# Nanobody mutations against UPF0734 protein DDB_G0273871/DDB_G0273177

The starting design was a nanobody that laid its CDR3 between the helices and a long loop of the target, UPF0734 protein DDB_G0273871/DDB_G0273177. All structures and binding outcomes here were predicted computationally, not measured.

Target sequence: MDSCDYKSYAQALDLVNDKELIEEYKKYHKNVWKEVNEALCSIGIKKMKIFLLGTHLFMYYEARADFDPKIDFQKYTELTPKANEWDNLMRKFQQKISDIPENQLGEWWSPMDLVYDLDWFKQQQ

Starting nanobody: QLQLVESGGGLVQAGGSMRLSCAASRNIGIYEYGWHRQAPGKQRELVAKIDDDDTDSADSVKGRFTISRDNTKNTVYLQMNSLKVEDTAVYYCAAVIGIIGFLYWGQGTQVTVSS

Backbone model:
């Protein structure tokens, strides 16, 4: 069983509440730039999915066992100027989730706690 | 890996001015910078932020504090004028990086305003 080879992560972000911008966001993500896709793979991302409900995004990804999001996504930003261009393009669509405290500079893709994993059961006898 | 190093803090009399600096170890991929402060026994609060050339500041410091950046030096500044005793705090530089947008903090610099 190869169940321990990867780590999983989830992060949340919102879209600006504008129907035309939401549809444009979806269109861009159907054809993400090659350089962005390659950079994500090269830092060790094995699987990444972004889901949308209303204006709420949920990103789930799996990465190599020694992946550290705060370190490895910095490396991602250094691999190609296209990574920064993509990030800047996305800013017109995205906004921080409402849970970000008013009195601080908040994360964009806010990390989520893992509160249940079926594998906890399967790893028991 | 991003490092943020604050400098320029110290002791100043009320009504005085002080300029804080934050040197960033890299320039690429930074969405926005911010200055926060934390007084003893209080929560850390945003003082000012800058996104490209767009700036914003907390109501408590509006008109007195100005954030700016020099991209050629990878440095962000906080110009603090008309300082008050209640501005006494540890001031932290922060940055948001990349597509994921994680928030990174400096180690802080003490500002003490005496009456």
């Amino acid at each position: 069983m190869d169940s321990c080879d990867y780590k999983s992560y989830a992060q949340a972000l919102d879209l600006v509440n504008d129907k035309e911008l939401i549809e444009e966001y979806k269109k861009y993500h159907k054809n993400v730039w090659k350089e962005v896709n390659e950079a994500l793979c090269s830092i060790g991302i094995k699987k990444m999915k972004i889901f949308l409900l209303g204006t709420h995004l949920f990103m789930y990804y799996e990465a190599r066992a020694d992946f550290d999001p705060k370190i490895d996504f910095q490396k991602y930003t250094e691999l190609t100027p296209k990574a920064n261009e993509w990030d800047n393009l996305m800013r017109k669509f995205q906004q921080k989730i409402s849970d970000i405290p008013e009195n601080q500079l908040g994360e964009w893709w806010s990390p989520m706690d893992l509160v249940y994993d079926l594998d906890w059961f399967k790893q028991q006898q | 890996q991003l490092q943020l190093v604050e400098s320029g803090g110290g002791l100043v009399q009320a009504g005085g001015s002080m300029r804080l600096s934050c040197a960033a170890s890299r320039n690429i991929g930074i969405y926005e910078y911010g200055w926060h402060r934390q007084a003893p026994g209080k929560q850390r609060e945003l003082v000012a932020k800058i996104d490209d050339d767009d700036t914003d500041s907390a109501d408590s410091v509006k008109g007195r504090f100005t954030i700016s950046r020099d991209n050629t030096k990878n440095t962000v500044y906080l110009q603090m004028n008309s300082l008050k005793v209640e501005d006494t705090a540890v001031y932290y530089c922060a940055a948001v990086i990349g597509i994921i947008g994680f928030l990174y903090w400096g180690q802080g610099t003490q500002v003490t305003v005496s009456s």

Numbering is sequential along each chain, not by an antibody scheme. The CDR3 backbone hydrogen-bonded to that of target W108 and W109, and several nanobody side chains surrounded target L105. Each mutant was compared with the template, the best design at that point.

Mutant 1. L103Q and Y104R changed the end of CDR3, where L103 lay against target L105 and E107, and Y104 hydrogen-bonded to target K70 and Q74. Predicted binding was weaker. The glutamine still reached target L105, but the arginine only grazed Q74, so losing the tyrosine's packing and hydrogen bonds may have contributed.

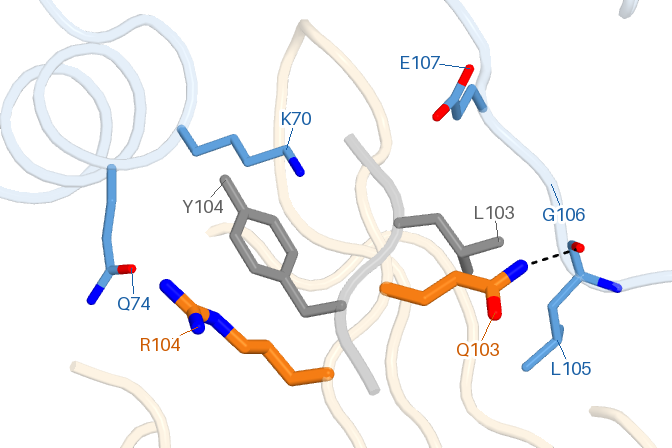
L103Q and Y104R, with old side chains gray, new ones orange, and target residues including K70, Q74 and L105 blue. Throughout, dashed lines are the polar contacts of just the one model drawn; the text counts only contacts that most of the models share.

Mutant 2. I28V, D51R, I100L and F102Q came together. I28 made little contact, D51 formed a salt bridge with target R91, I100 touched target F73 and W109, and F102 covered target P69, K70 and P111. Predicted binding hardly changed, and the template stayed. The salt bridge disappeared, but L100 kept the isoleucine's contacts and Q102 hydrogen-bonded to the target P69 backbone, perhaps compensating.

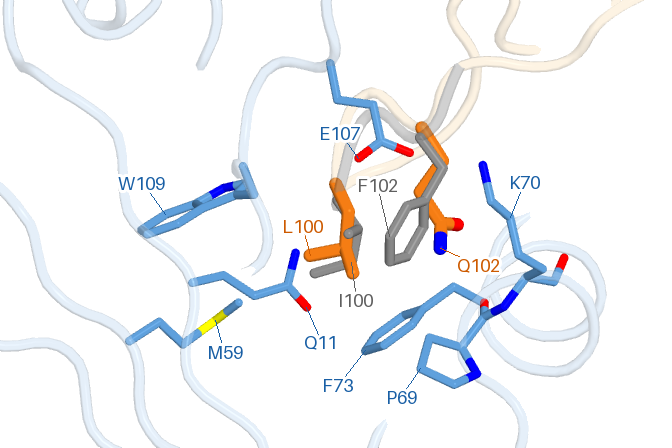
I100L and F102Q beside target P69, K70, F73 and W109.

Mutant 3. Y31I, D51L, I97W and I100L spanned all three CDRs. Y31 had touched target D87 and R91, D51 target R91, I97 target Q74, and I100 target F73 and W109. Predicted binding was stronger, making this the template. I31 met target R91 and W108, W97 stayed on target Q74, and L100 also reached target M59 and Y61. Added hydrophobic packing plausibly outweighed the lost salt bridge, though no single mutation could be credited.

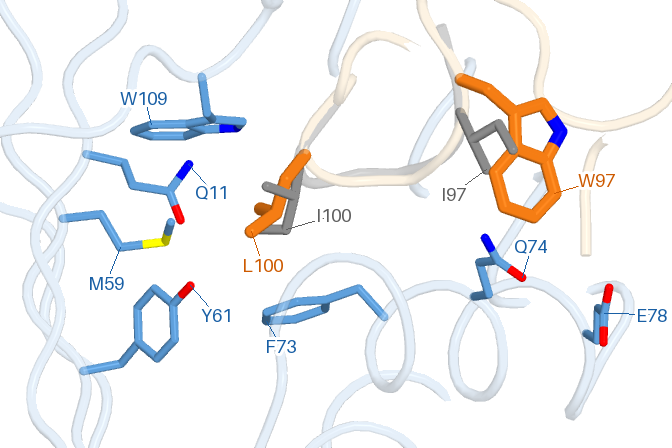
I100L and I97W with target M59, Y61, F73 and Q74.

Mutant 4. D54S altered a CDR2 residue with no lasting contact, and I99L a CDR3 residue resting on target F73, Y76 and D87. With predicted binding about level, neither was kept. L99 held the same partners, suggesting that either aliphatic shape fitted.

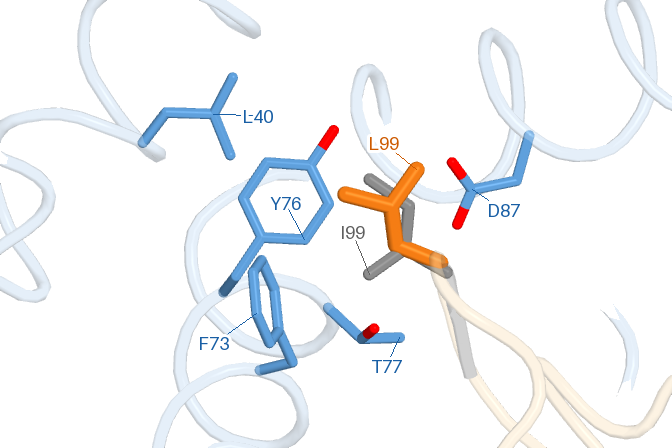
I99L near target F73, Y76 and D87.

Mutant 5. D56W replaced a CDR2 aspartate that had no regular partner. Predicted binding was similar, leaving the template in place. The tryptophan lay on target E102 and N103, and nanobody K49 gained hydrogen bonds to that loop's backbone while framework H36 and L46 lost theirs, possibly an even trade.

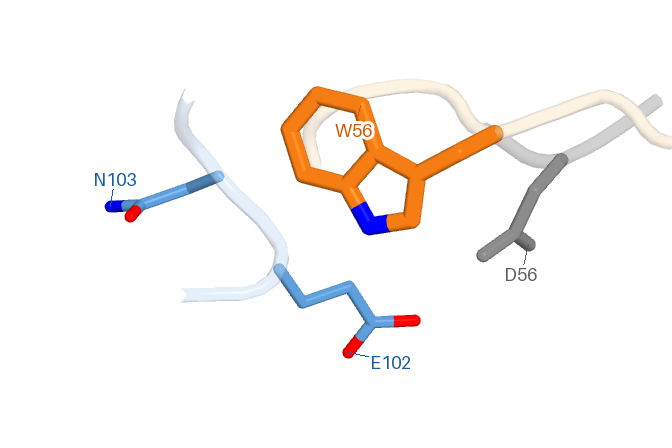
D56W beside target E102 and N103.

Mutant 6. L100D and L103P replaced two CDR3 leucines, the first among target M59, Y61, F73 and W109, the second along target L105 to E107. The pair weakened predicted binding. D100 retained only target F73, and P103 made only glancing contacts. Charge in a hydrophobic site and proline's backbone constraint were both plausible causes.

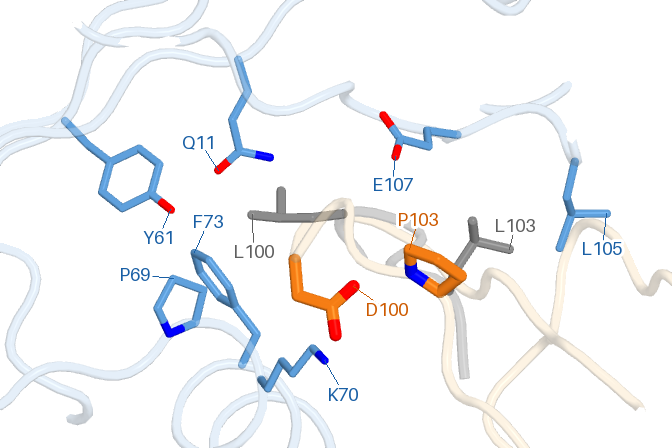
L100D and L103P with target Y61, F73, L105 and E107.

Mutant 7. L103D alone changed the leucine lying along target L105, G106 and E107. Predicted binding became far weaker. Despite a salt bridge to target K70, the aspartate lost the packing on L105 and sat near the negatively charged E107. Repulsion and lost hydrophobic contact probably dominated.

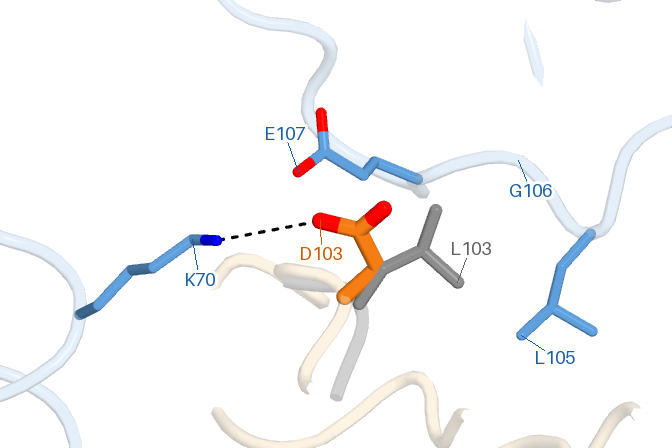
L103D among target K70, L105, G106 and E107.

Mutant 8. W97F and F102E changed the CDR3 aromatics that rested on target Q74 and on target P69 and K70, respectively. Much weaker predicted binding followed. F97 still met target Q74, whereas the glutamate lost target P69. A carboxylate likely substituted poorly for a ring against proline, although the mutations were not tested separately.

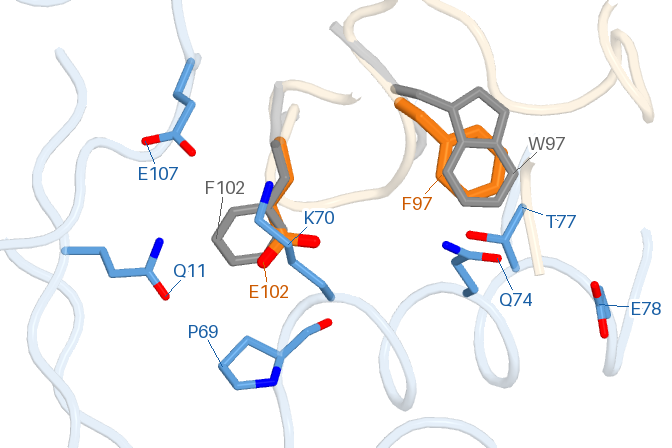
F102E and W97F near target P69, K70 and Q74.

Mutant 9. G29N added a side chain where CDR1 brushed target N84. Predicted binding strengthened, and the mutation joined the template. N29 only skimmed target Q74, N84 and R91, while nanobody I99 gained target T77 and other contacts were lost. The contacts did not clearly explain the gain.

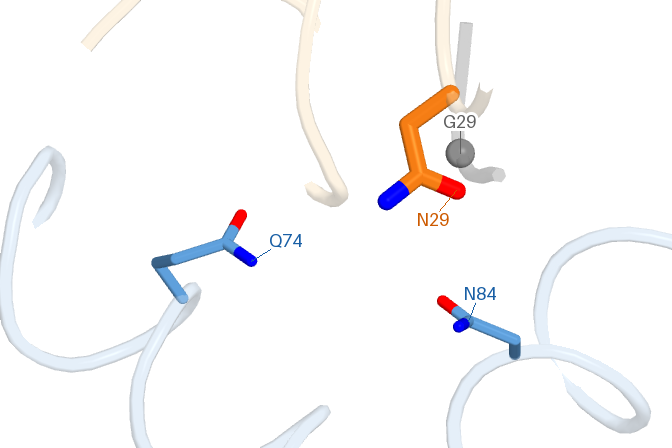
G29N beside target Q74 and N84.

Mutant 10. I28M, N29D, G98Q and L100N altered three lightly engaged residues near target N84 and R91, plus the leucine on target F73 and W109. This mutant was predicted to bind far more weakly. Q98 gained packing on target D87, N88 and R91, but N100 lost both packing and backbone pairing with target W109. A polar residue may again have unseated the CDR3 tip.

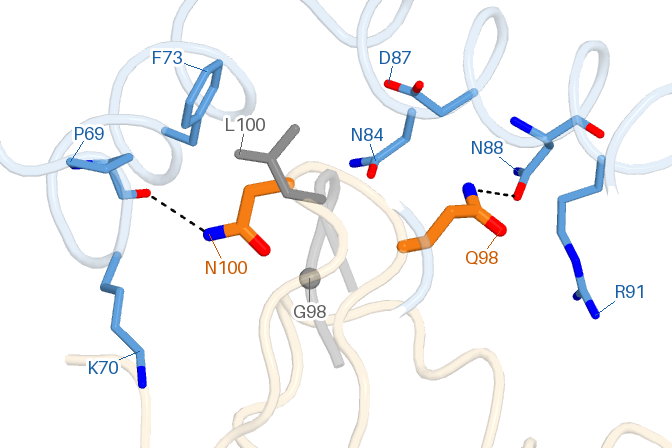
L100N and G98Q with target F73, D87, N88 and R91.

Mutant 11. L103I reshaped the side chain touching target L105 and E107. Predicted binding was essentially unchanged, and the template stood. Isoleucine covered target L105 through E107, apparently preserving the nonpolar contact that aspartate could not supply.

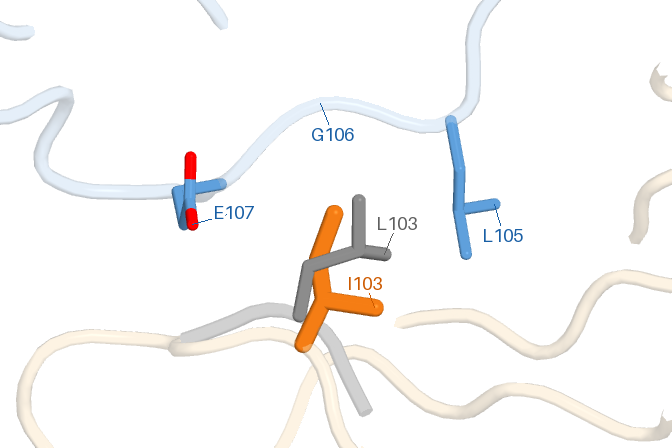
L103I beside target L105, G106 and E107.

Mutant 12. G101H and F102M changed the glycine paired with the target W108 backbone and the ring on target P69, K70 and P111. Predicted binding weakened sharply. H101 kept the pairing and added a hydrogen bond to target D87, while M102 lost target P111. Strain from replacing glycine, or loss of the ring, might have been responsible; the contacts left this unsettled.

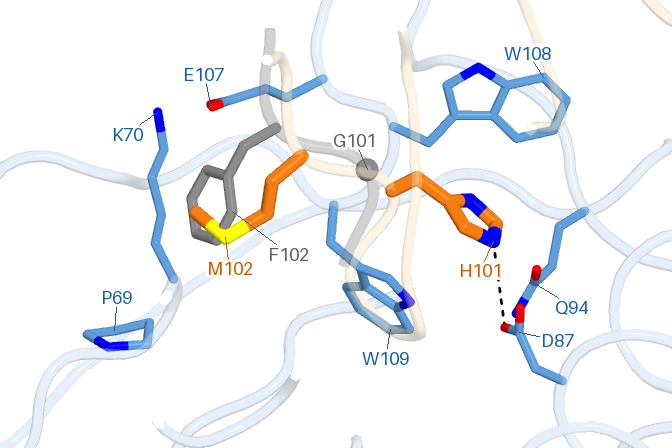
F102M and G101H near target P69, K70, D87 and W108.

Mutant 13. D56W and L103I were combined, replacing the unengaged aspartate and the leucine on target L105 and E107. Together they gave stronger predicted binding and became the template. W56 covered target E102 and N103, I103 lay along target L105 to E107, and nanobody K49 hydrogen-bonded to the same loop. Each had been neutral alone, D56W on an earlier template, so small gains along this loop may have added up.

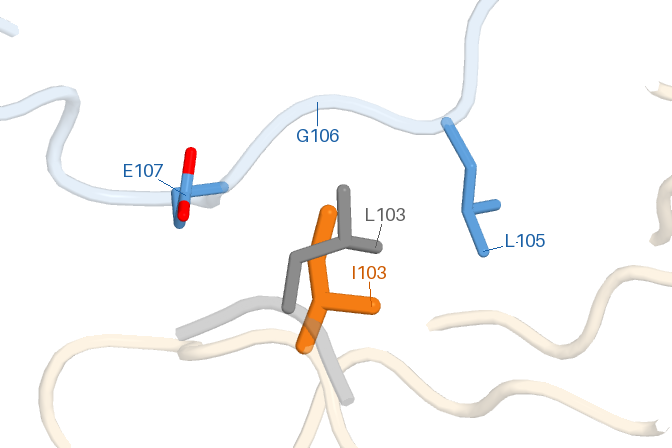
L103I against target L105, G106 and E107.

Mutant 14. F102T and I103Q put polar groups in place of residues contacting target P69 and K70 and target L105 to E107. The result was weaker predicted binding. The threonine scarcely reached the target, and the glutamine held only target G106. Its new hydrogen bond there probably failed to repay the lost packing.

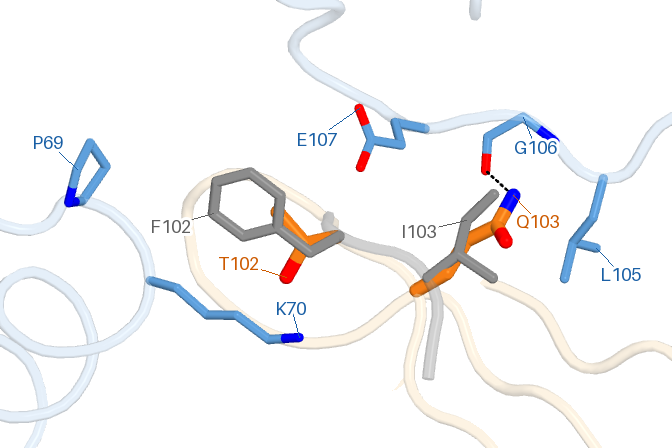
I103Q and F102T with target P69, K70, L105 and G106.

Mutant 15. W97Q and L100V shrank the residues on target Q74 and on target F73 and W109. Binding was predicted to be weaker. Q97 made only light contacts, and V100 lost target W109, including the backbone pairing. Side-chain size seemed to matter at one or both sites.

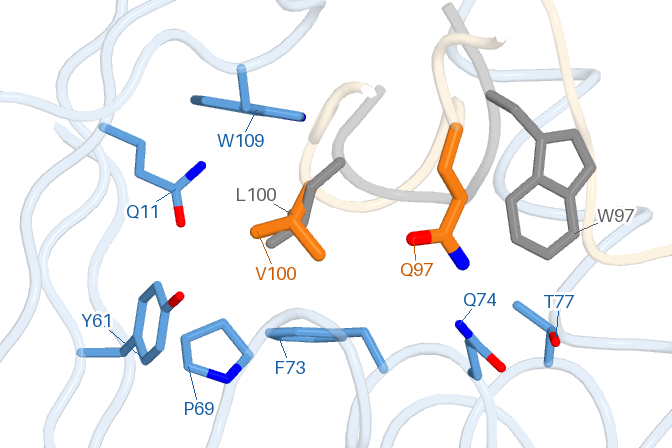
L100V and W97Q near target F73, Q74 and W109.

Mutant 16. I28L, V96I, W97I and I99L exchanged hydrophobic residues. I28 had grazed target N84, V96 touched target L105, W97 target Q74, and I99 target F73, Y76, T77 and D87. Predicted binding came out weaker. L99 shifted toward target M90, R91 and W108 and took over the backbone pairing with target W109, while nanobody L100 and G101 lost their pairings. CDR3 appeared to have slipped out of register.

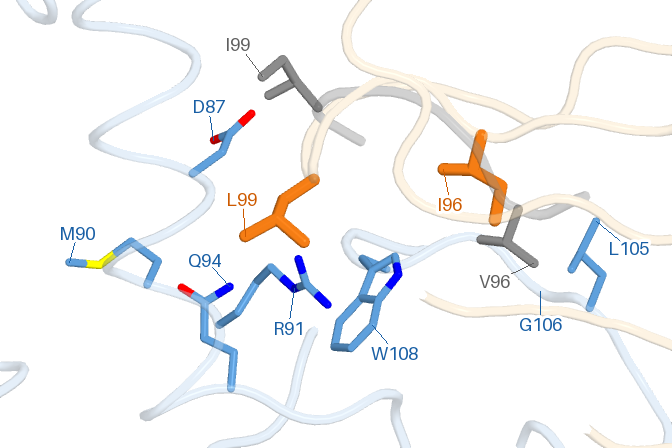
I99L and V96I among target D87, M90, L105 and W108.

Mutant 13 was the best design, with far stronger predicted binding than the start and a confidently modelled interface. It carried G29N, Y31I, D51L, D56W, I97W, I100L and L103I.

Final nanobody: QLQLVESGGGLVQAGGSMRLSCAASRNINIIEYGWHRQAPGKQRELVAKILDDDTWSADSVKGRFTISRDNTKNTVYLQMNSLKVEDTAVYYCAAVWGILGFIYWGQGTQVTVSS

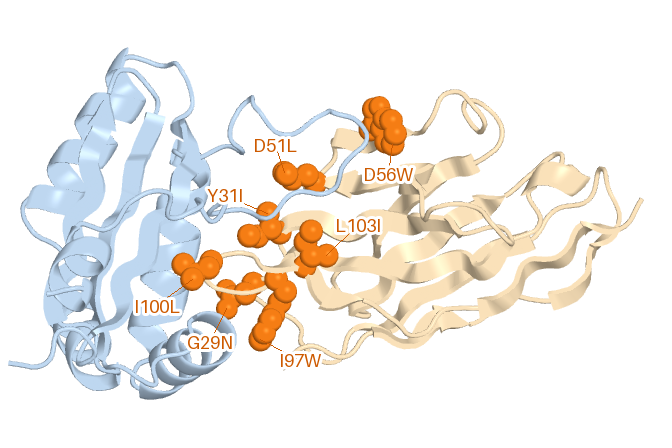
The final complex, with the target pale blue, the nanobody pale orange and side chains that differ from the start as orange spheres.

The predictions favored a largely hydrophobic CDR3 whose backbone at positions 100 and 101 paired with target W109 and W108. That meant leucine or isoleucine at 100 against target F73 and W109, glycine at 101, and leucine or isoleucine at 103 against target L105. The best design also had tryptophan at 97 on target Q74, an aliphatic residue at 99, and aromatics at 102 and 104 near target K70, although glutamine at 102 was tolerated in one combination. Outside CDR3, the predictions favored asparagine at 29 and, alongside I103, tryptophan at 56. They argued most directly against aspartate at 103, beside target E107. Combined mutations also counted against polar or smaller residues at 100, glutamine or proline at 103, glutamate at 102 and bulk at 101.